# An antibody Fv against a lipoyl-binding domain

An arginine on a strand of the target meets an acidic side chain from each antibody chain, with a histidine and several hydrophobic residues nearby. The target is a lipoyl-binding domain-containing protein from Pseudomonadota. All structures and binding outcomes described here are computed, and none comes from an assay.

Target sequence: MERLAWREPLADGTAALTKEELMDLEITVPDLGEESPEATFVGWLKSVGEPVRAGEAIAEVMTQKVNLEVASPADGVLHAQLVEPEQTVAPGAVIGTVRTP

Starting Fv: VH: DVQLQESGPSLVKPSQTLSLTCSVTGDSKNLNEWSWIRKFPGNRLEYMGFVLFGKYAVYNPSLKSRISITRDTSKNQYYLDLNSVTTEDTATYYCANTPLGYWGQGTLVTVSA VL: DIVLTQSPATLSVTPGNSVSLSCRASQSVSYALHWYQQKSHESPRLLIKYISTRASGIPSRFSGSGSGTDFTLSINSVETEDFGMYFCQQDFSSLSTFGGGTKLEIK

HC and LC mark the antibody's heavy and light chains, each numbered sequentially, without an antibody numbering scheme. Residues with neither label belong to the target.

In the starting model, HC Glu33 and LC Asp91 form salt bridges with Arg99. CDR-H2 lies against Leu17, Leu22, Val77 and Pro101, while LC Tyr31 and LC Tyr50 cover Leu82. Each variant is built from and compared with the parent sequence, meaning the best design so far.

## LC Asp91→Tyr

LC Asp91→Tyr is predicted to bind worse. The CDR-L3 aspartate hydrogen-bonds to His79 and pairs with Arg99, whereas the tyrosine variant cannot be placed reliably. A bulky, neutral ring is probably a poor substitute for a small carboxylate between these polar side chains.

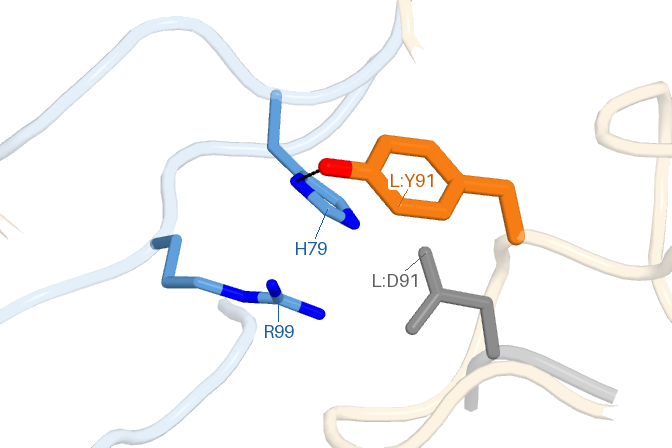
LC Asp91→Tyr beside His79 and Arg99, with the old side chain gray, the new one orange and target residues blue. These views use one predicted model apiece and draw its polar contacts as dashes; the description keeps to bonds found in a majority of the models.

## HC Asn30→Glu and HC Phe53→Tyr

The calculation disfavors HC Asn30→Glu combined with HC Phe53→Tyr. In the parent sequence, the asparagine rests on Gly49 and Glu50, and the phenylalanine on Pro51, Gly76 and Val77. The variant's position is uncertain. Repulsion from Glu50 or a hydroxyl on a nonpolar patch could each be responsible.

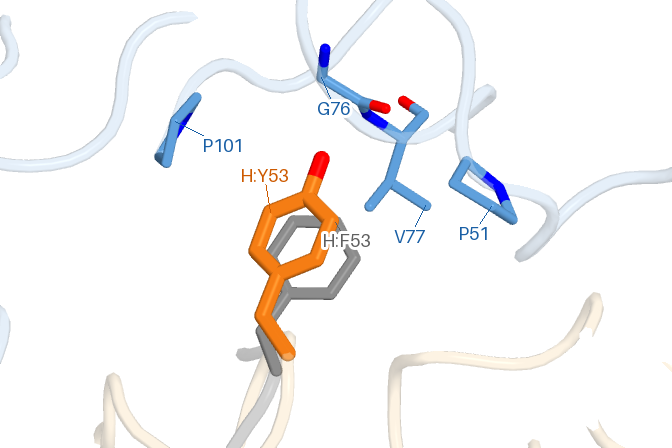
HC Phe53→Tyr near Pro51, Gly76, Val77 and Pro101.

## HC Lys55→Ile and LC Tyr50→Ser

With HC Lys55→Ile and LC Tyr50→Ser, the Fv is predicted to bind far better. The lysine has no lasting contact, but the isoleucine makes a backbone-to-backbone hydrogen bond with Leu17. The serine only grazes Leu82, giving up the tyrosine's packing on Ala80 and Leu82 and its bond to the His79 backbone.

The Fv shifts: HC Ala57 gains a backbone bond with Lys19, HC Tyr56 and HC Leu52 gain packing on Lys19 and Leu22 respectively, and LC Asp91 loses its salt bridge. Closer pairing of CDR-H2 with this target loop may explain the gain, though neither edit is isolated. Both enter the parent sequence.

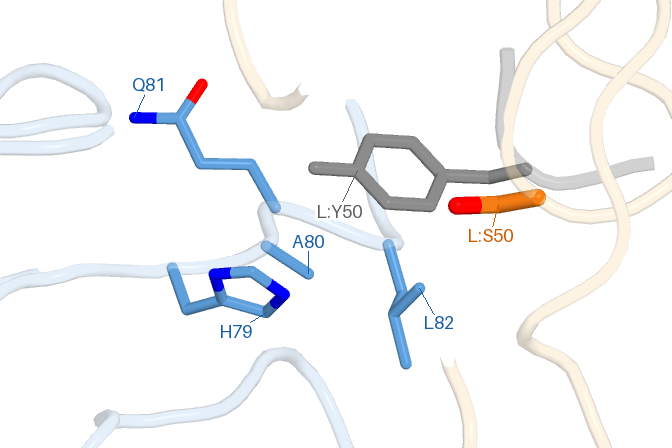
LC Tyr50→Ser near His79, Ala80, Gln81 and Leu82.

## HC Leu52→Val and LC Asp91→Tyr

The predicted effect of HC Leu52→Val with LC Asp91→Tyr is strongly negative. The leucine spans Leu22 and Val77, the aspartate still bonds to His79, and no dependable complex emerges without them. Valine may be too short, but the tyrosine is already disfavored alone in the starting Fv, leaving valine's share unknown.

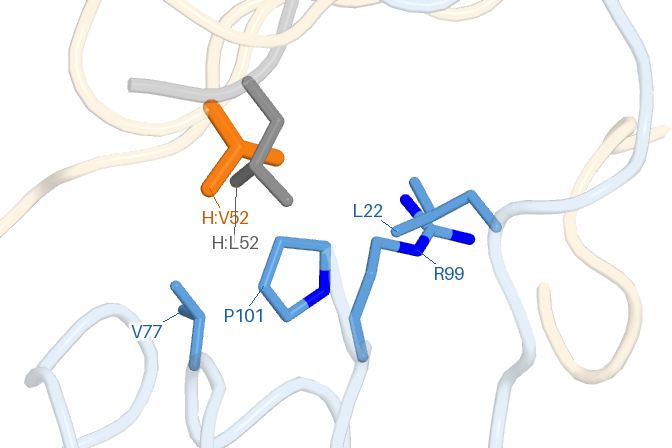
HC Leu52→Val among Leu22, Val77, Arg99 and Pro101.

## HC Asn30→Leu and HC Tyr59→Leu

A variant carrying HC Asn30→Leu and HC Tyr59→Leu is predicted to bind much worse. It replaces a polar amide against Gly49 and Glu50 and an aromatic ring against Thr18. Leucine may suit these partly polar surfaces poorly, but the model is too uncertain to show new contacts.

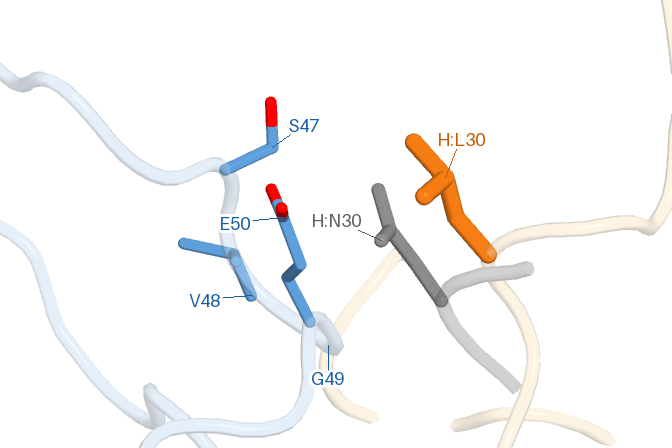
HC Asn30→Leu beside Ser47, Val48, Gly49 and Glu50.

## LC Tyr31→Arg and LC Thr53→Ala

LC Tyr31→Arg plus LC Thr53→Ala is strongly disfavored by the calculation. The arginine packs against Leu82 as the tyrosine does, and the alanine sits against Glu84, which the threonine only brushes. As the Fv moves, LC Ser50 reaches Leu82 and HC Phe53 leaves Val77. That lost hydrophobic contact may contribute to the decline.

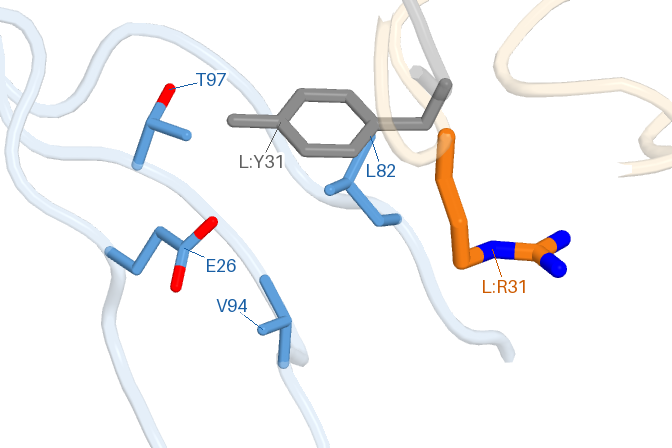
LC Tyr31→Arg near Glu26, Leu82, Val94 and Thr97.

## HC Asn30→His and HC Pro99→Asn

For HC Asn30→His with HC Pro99→Asn, the predicted effect is large and negative. The parent sequence has asparagine against Gly49 and Glu50, and the CDR-H3 proline against His79; the variant has no well-defined placement. Histidine adds bulk and removing proline may loosen the loop, so either edit could be the cause.

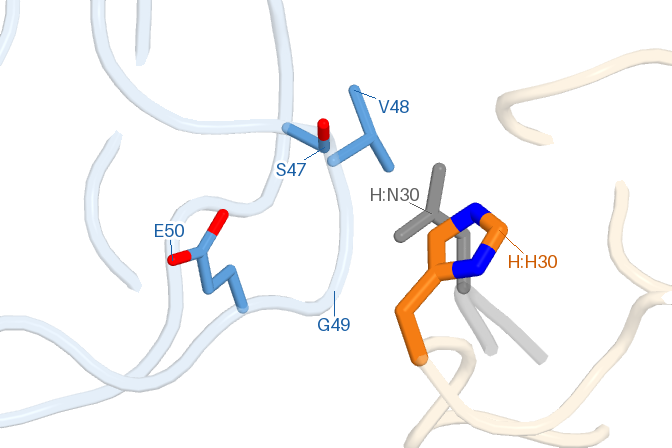
HC Asn30→His beside Ser47, Val48, Gly49 and Glu50.

## LC Tyr31→Arg

On its own, LC Tyr31→Arg is predicted to bind worse. Contact with Leu82 survives, but the Fv repositions, bringing CDR-H2 onto Trp6 and Glu8 and taking HC Val58 off Leu22. A flat ring probably covers Leu82 better than a flexible, charged chain. The decline is milder than with LC Thr53→Ala included, suggesting that the alanine adds a cost there.

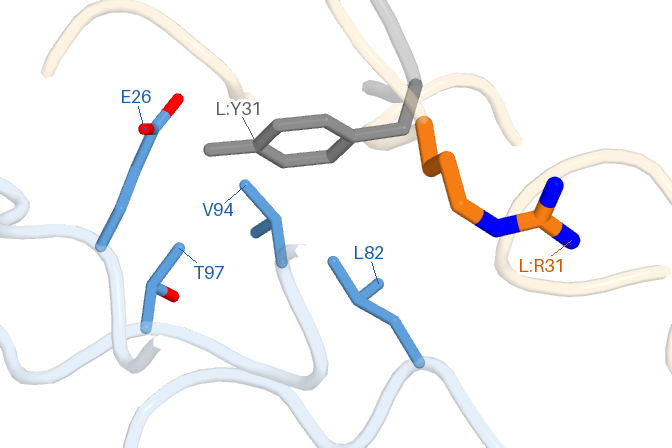
LC Tyr31→Arg with Glu26, Leu82, Val94 and Thr97.

## LC Ser30→Arg

The calculation favors LC Ser30→Arg. This CDR-L1 serine makes no consistent contact, while arginine reaches Glu26 and forms a salt bridge. The binding orientation also adjusts, placing HC Phe53, HC Ile55 and HC Tyr56 against Trp6. The likely benefit is a new charge pair that leaves the neighboring LC Tyr31 ring available. The edit joins the parent sequence.

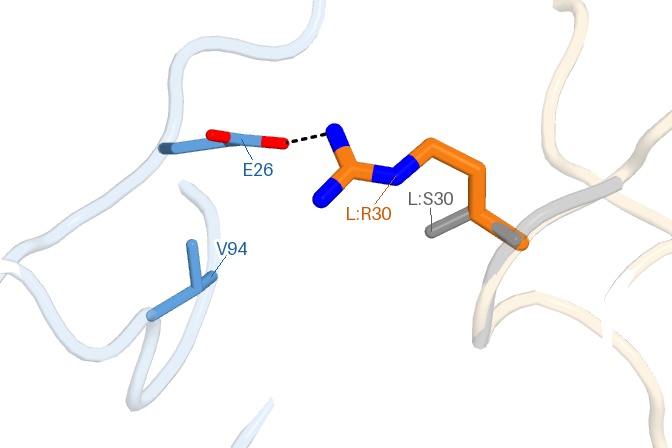
LC Ser30→Arg near Glu26 and Val94.

## HC Val58→Ser and HC Leu100→Ala

Together, HC Val58→Ser and HC Leu100→Ala are predicted to bind far worse. The valine nestles against Lys19, Glu21 and Leu22, but serine just skims Leu22. Alanine likewise keeps little of the leucine's contact with Val48. HC Leu52 also leaves Leu22. New hydrogen bonds from HC Asn30 to Glu50 and HC Glu33 to His79 apparently cannot offset the lost packing.

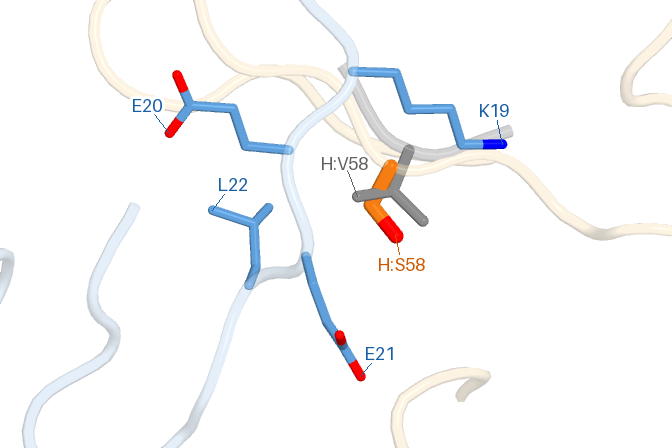
HC Val58→Ser beside Lys19, Glu20, Glu21 and Leu22.

## HC Ile55→Leu and LC Ser50→Phe

The predicted effect of HC Ile55→Leu with LC Ser50→Phe is neutral. Leucine keeps the backbone bond to Leu17 but rests on Thr14 instead of Ala5, Trp6, Pro9 and Leu10. Phenylalanine covers Ala80 and Leu82, where serine makes only glancing contact with Gln81 and Leu82. Gains and losses may cancel, or both edits may matter little. The parent sequence stays unchanged.

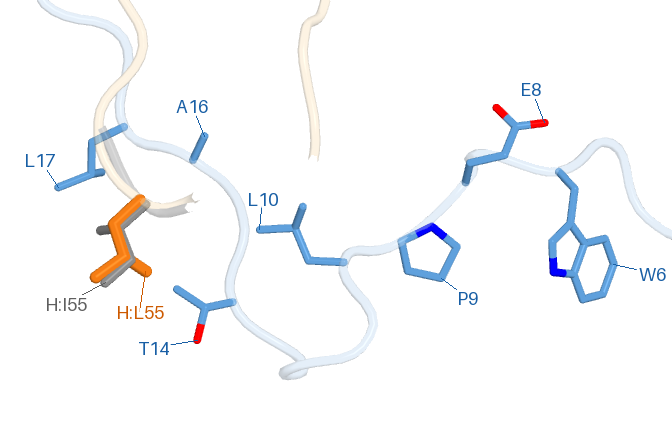
HC Ile55→Leu near Trp6, Pro9, Leu10, Thr14 and Leu17.

## HC Val58→Asp and LC Phe92→Met

HC Val58→Asp paired with LC Phe92→Met is heavily disfavored by the calculation. Aspartate retains the valine's contact with Leu22 but not with Lys19 or Glu21, and methionine loses the phenylalanine's faint contact with Asp24. HC Leu52 again comes off Leu22. A carboxylate seems ill-suited beside a leucine and a glutamate, although methionine may contribute too.

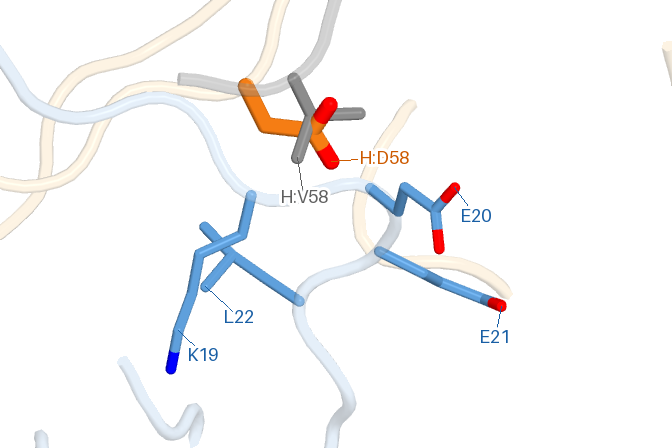
HC Val58→Asp beside Lys19, Glu20, Glu21 and Leu22.

## HC Pro99→Val

HC Pro99→Val is predicted to bind about as well as the parent sequence. Valine lies against His79 just as proline does, while LC Tyr31 loses its packing on Glu26. A compact nonpolar side chain appears sufficient here, even without proline's ring. The edit is not carried forward.

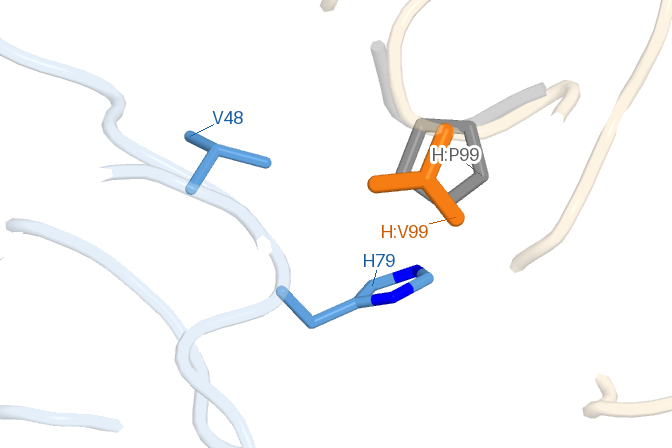
HC Pro99→Val near Val48 and His79.

## HC Glu33→Tyr and LC Thr53→Arg

Combining HC Glu33→Tyr with LC Thr53→Arg has a negative predicted effect. Tyrosine replaces the salt bridge to Arg99 with a hydrogen bond. Where threonine scarcely meets Glu84, arginine forms a salt bridge, packs along Gln81 and Leu82, and bonds to the Gln81 backbone. LC Ser94 meanwhile loses its packing on Leu22. Charge pairing at Arg99 may be worth more than these additions, but the edits are not separated.

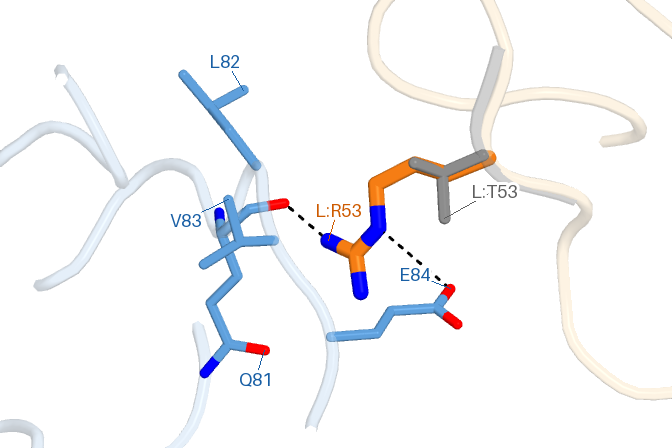
LC Thr53→Arg near Gln81, Leu82, Val83 and Glu84.

## HC Val58→Ala

The single edit HC Val58→Ala is predicted to bind much worse. Of the valine's packing on Lys19, Glu21 and Leu22, only a slight touch on Leu22 remains. The Fv shifts, with HC Leu52 leaving Leu22 and reaching Arg99. Since alanine, serine and aspartate all accompany this loss at Leu22, valine's branched, nonpolar bulk probably helps seat CDR-H2.

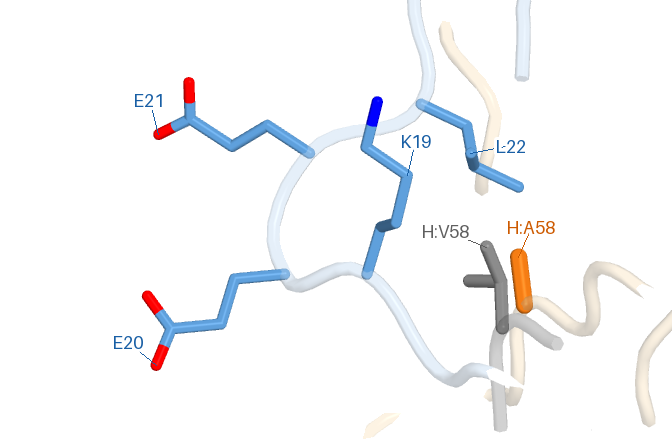
HC Val58→Ala beside Lys19, Glu20, Glu21 and Leu22.

## HC Phe50→Trp and LC Asp91→Ser

The calculation strongly disfavors HC Phe50→Trp with LC Asp91→Ser. The phenylalanine fits against Leu22 and Arg99, and the aspartate bonds to His79. No trustworthy arrangement is found for the variant. Tryptophan may crowd the site and serine may fall short of His79, but their effects cannot be told apart.

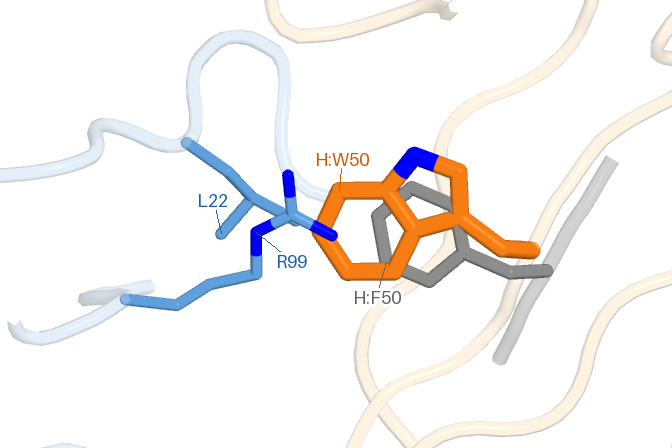
HC Phe50→Trp near Leu22 and Arg99.

## HC Ile55→Phe and HC Pro99→Asp

With HC Ile55→Phe and HC Pro99→Asp, the predicted effect is sharply negative. The isoleucine bonds to the Leu17 backbone and packs on Ala5, Trp6, Pro9 and Leu10, and the proline rests on His79. The variant's own contacts are unresolved. The ring may be too large, while the aspartate, like asparagine earlier, puts a polar group where proline and valine are tolerated.

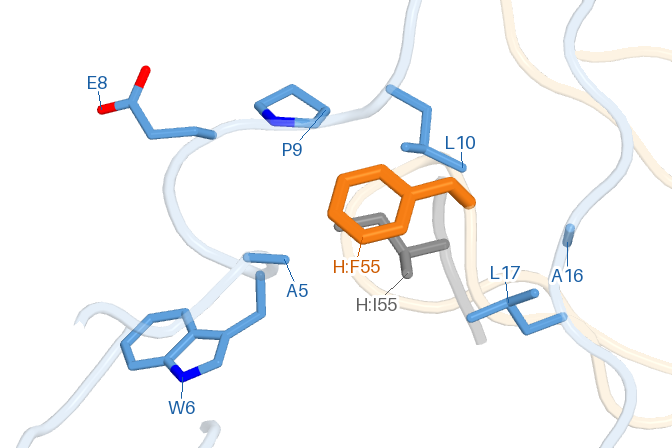
HC Ile55→Phe near Trp6, Pro9, Leu10 and Leu17, with the variant laid onto the parent sequence's pose.

## HC Trp34→Leu and LC Ser50→Tyr

HC Trp34→Leu together with LC Ser50→Tyr is predicted to bind better. Neither tryptophan nor leucine contacts the target steadily, so any influence there is presumably indirect. The restored tyrosine covers Ala80 and Leu82, improving on serine's light touch. HC Asn32, HC Leu52 and HC Phe53 gain packing on Pro51, Pro101 and Gly76 respectively, while HC Ile55 and HC Tyr56 leave Trp6.

Phenylalanine makes the same contacts as this tyrosine in a neutral variant, so the ring cannot be given sole credit. Both edits are kept.

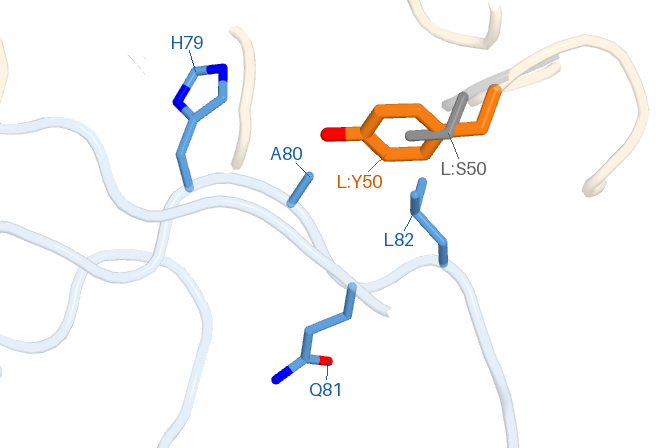
LC Ser50→Tyr near His79, Ala80, Gln81 and Leu82.

## The resulting Fv

This last variant is the best overall. It has a confidently modelled interface and is predicted to bind far better than the starting Fv, from which it differs by HC Trp34→Leu, HC Lys55→Ile and LC Ser30→Arg.

Final Fv: VH: DVQLQESGPSLVKPSQTLSLTCSVTGDSKNLNELSWIRKFPGNRLEYMGFVLFGIYAVYNPSLKSRISITRDTSKNQYYLDLNSVTTEDTATYYCANTPLGYWGQGTLVTVSA VL: DIVLTQSPATLSVTPGNSVSLSCRASQSVRYALHWYQQKSHESPRLLIKYISTRASGIPSRFSGSGSGTDFTLSINSVETEDFGMYFCQQDFSSLSTFGGGTKLEIK

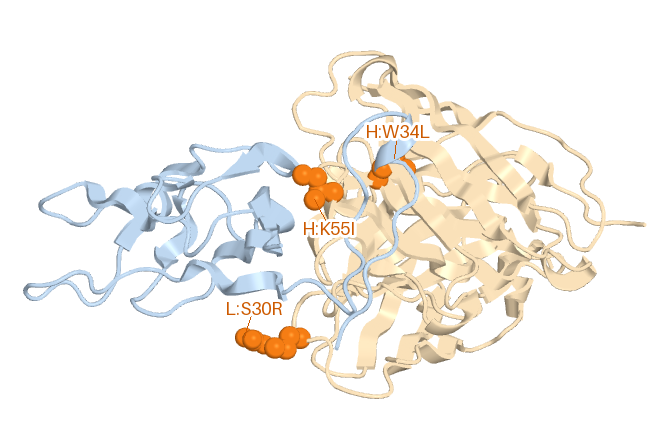
The final complex, with the target pale blue, the Fv pale orange and side chains that differ from the start as orange spheres.

## What this target wants from a binder

The predictions favor close pairing of CDR-H2 with the target loop from Leu17 to Leu22. HC Ile55 and HC Ala57 supply backbone bonds, and HC Val58 supplies branched, nonpolar packing. Around them, HC Phe50, HC Leu52, HC Phe53 and HC Tyr56 cover Leu22, Pro51, Val77 and Pro101. Contact with Trp6 appears dispensable.

The favored polar partners are HC Glu33 for Arg99, LC Asp91 for His79 and LC Arg30 for Glu26. Leu82 is best served by a ring at LC position 31, with LC Tyr50 alongside. HC position 99 accepts proline or valine against His79, and HC Asn30 remains the preferred neighbor of Gly49 and Glu50.

The predictions argue most directly against shrinking HC Val58, putting tyrosine at LC position 91 or putting arginine at LC position 31. They also caution against replacing HC Asn30 or HC Glu33, enlarging HC Phe50 and making HC position 99 polar, although that evidence comes only from paired edits.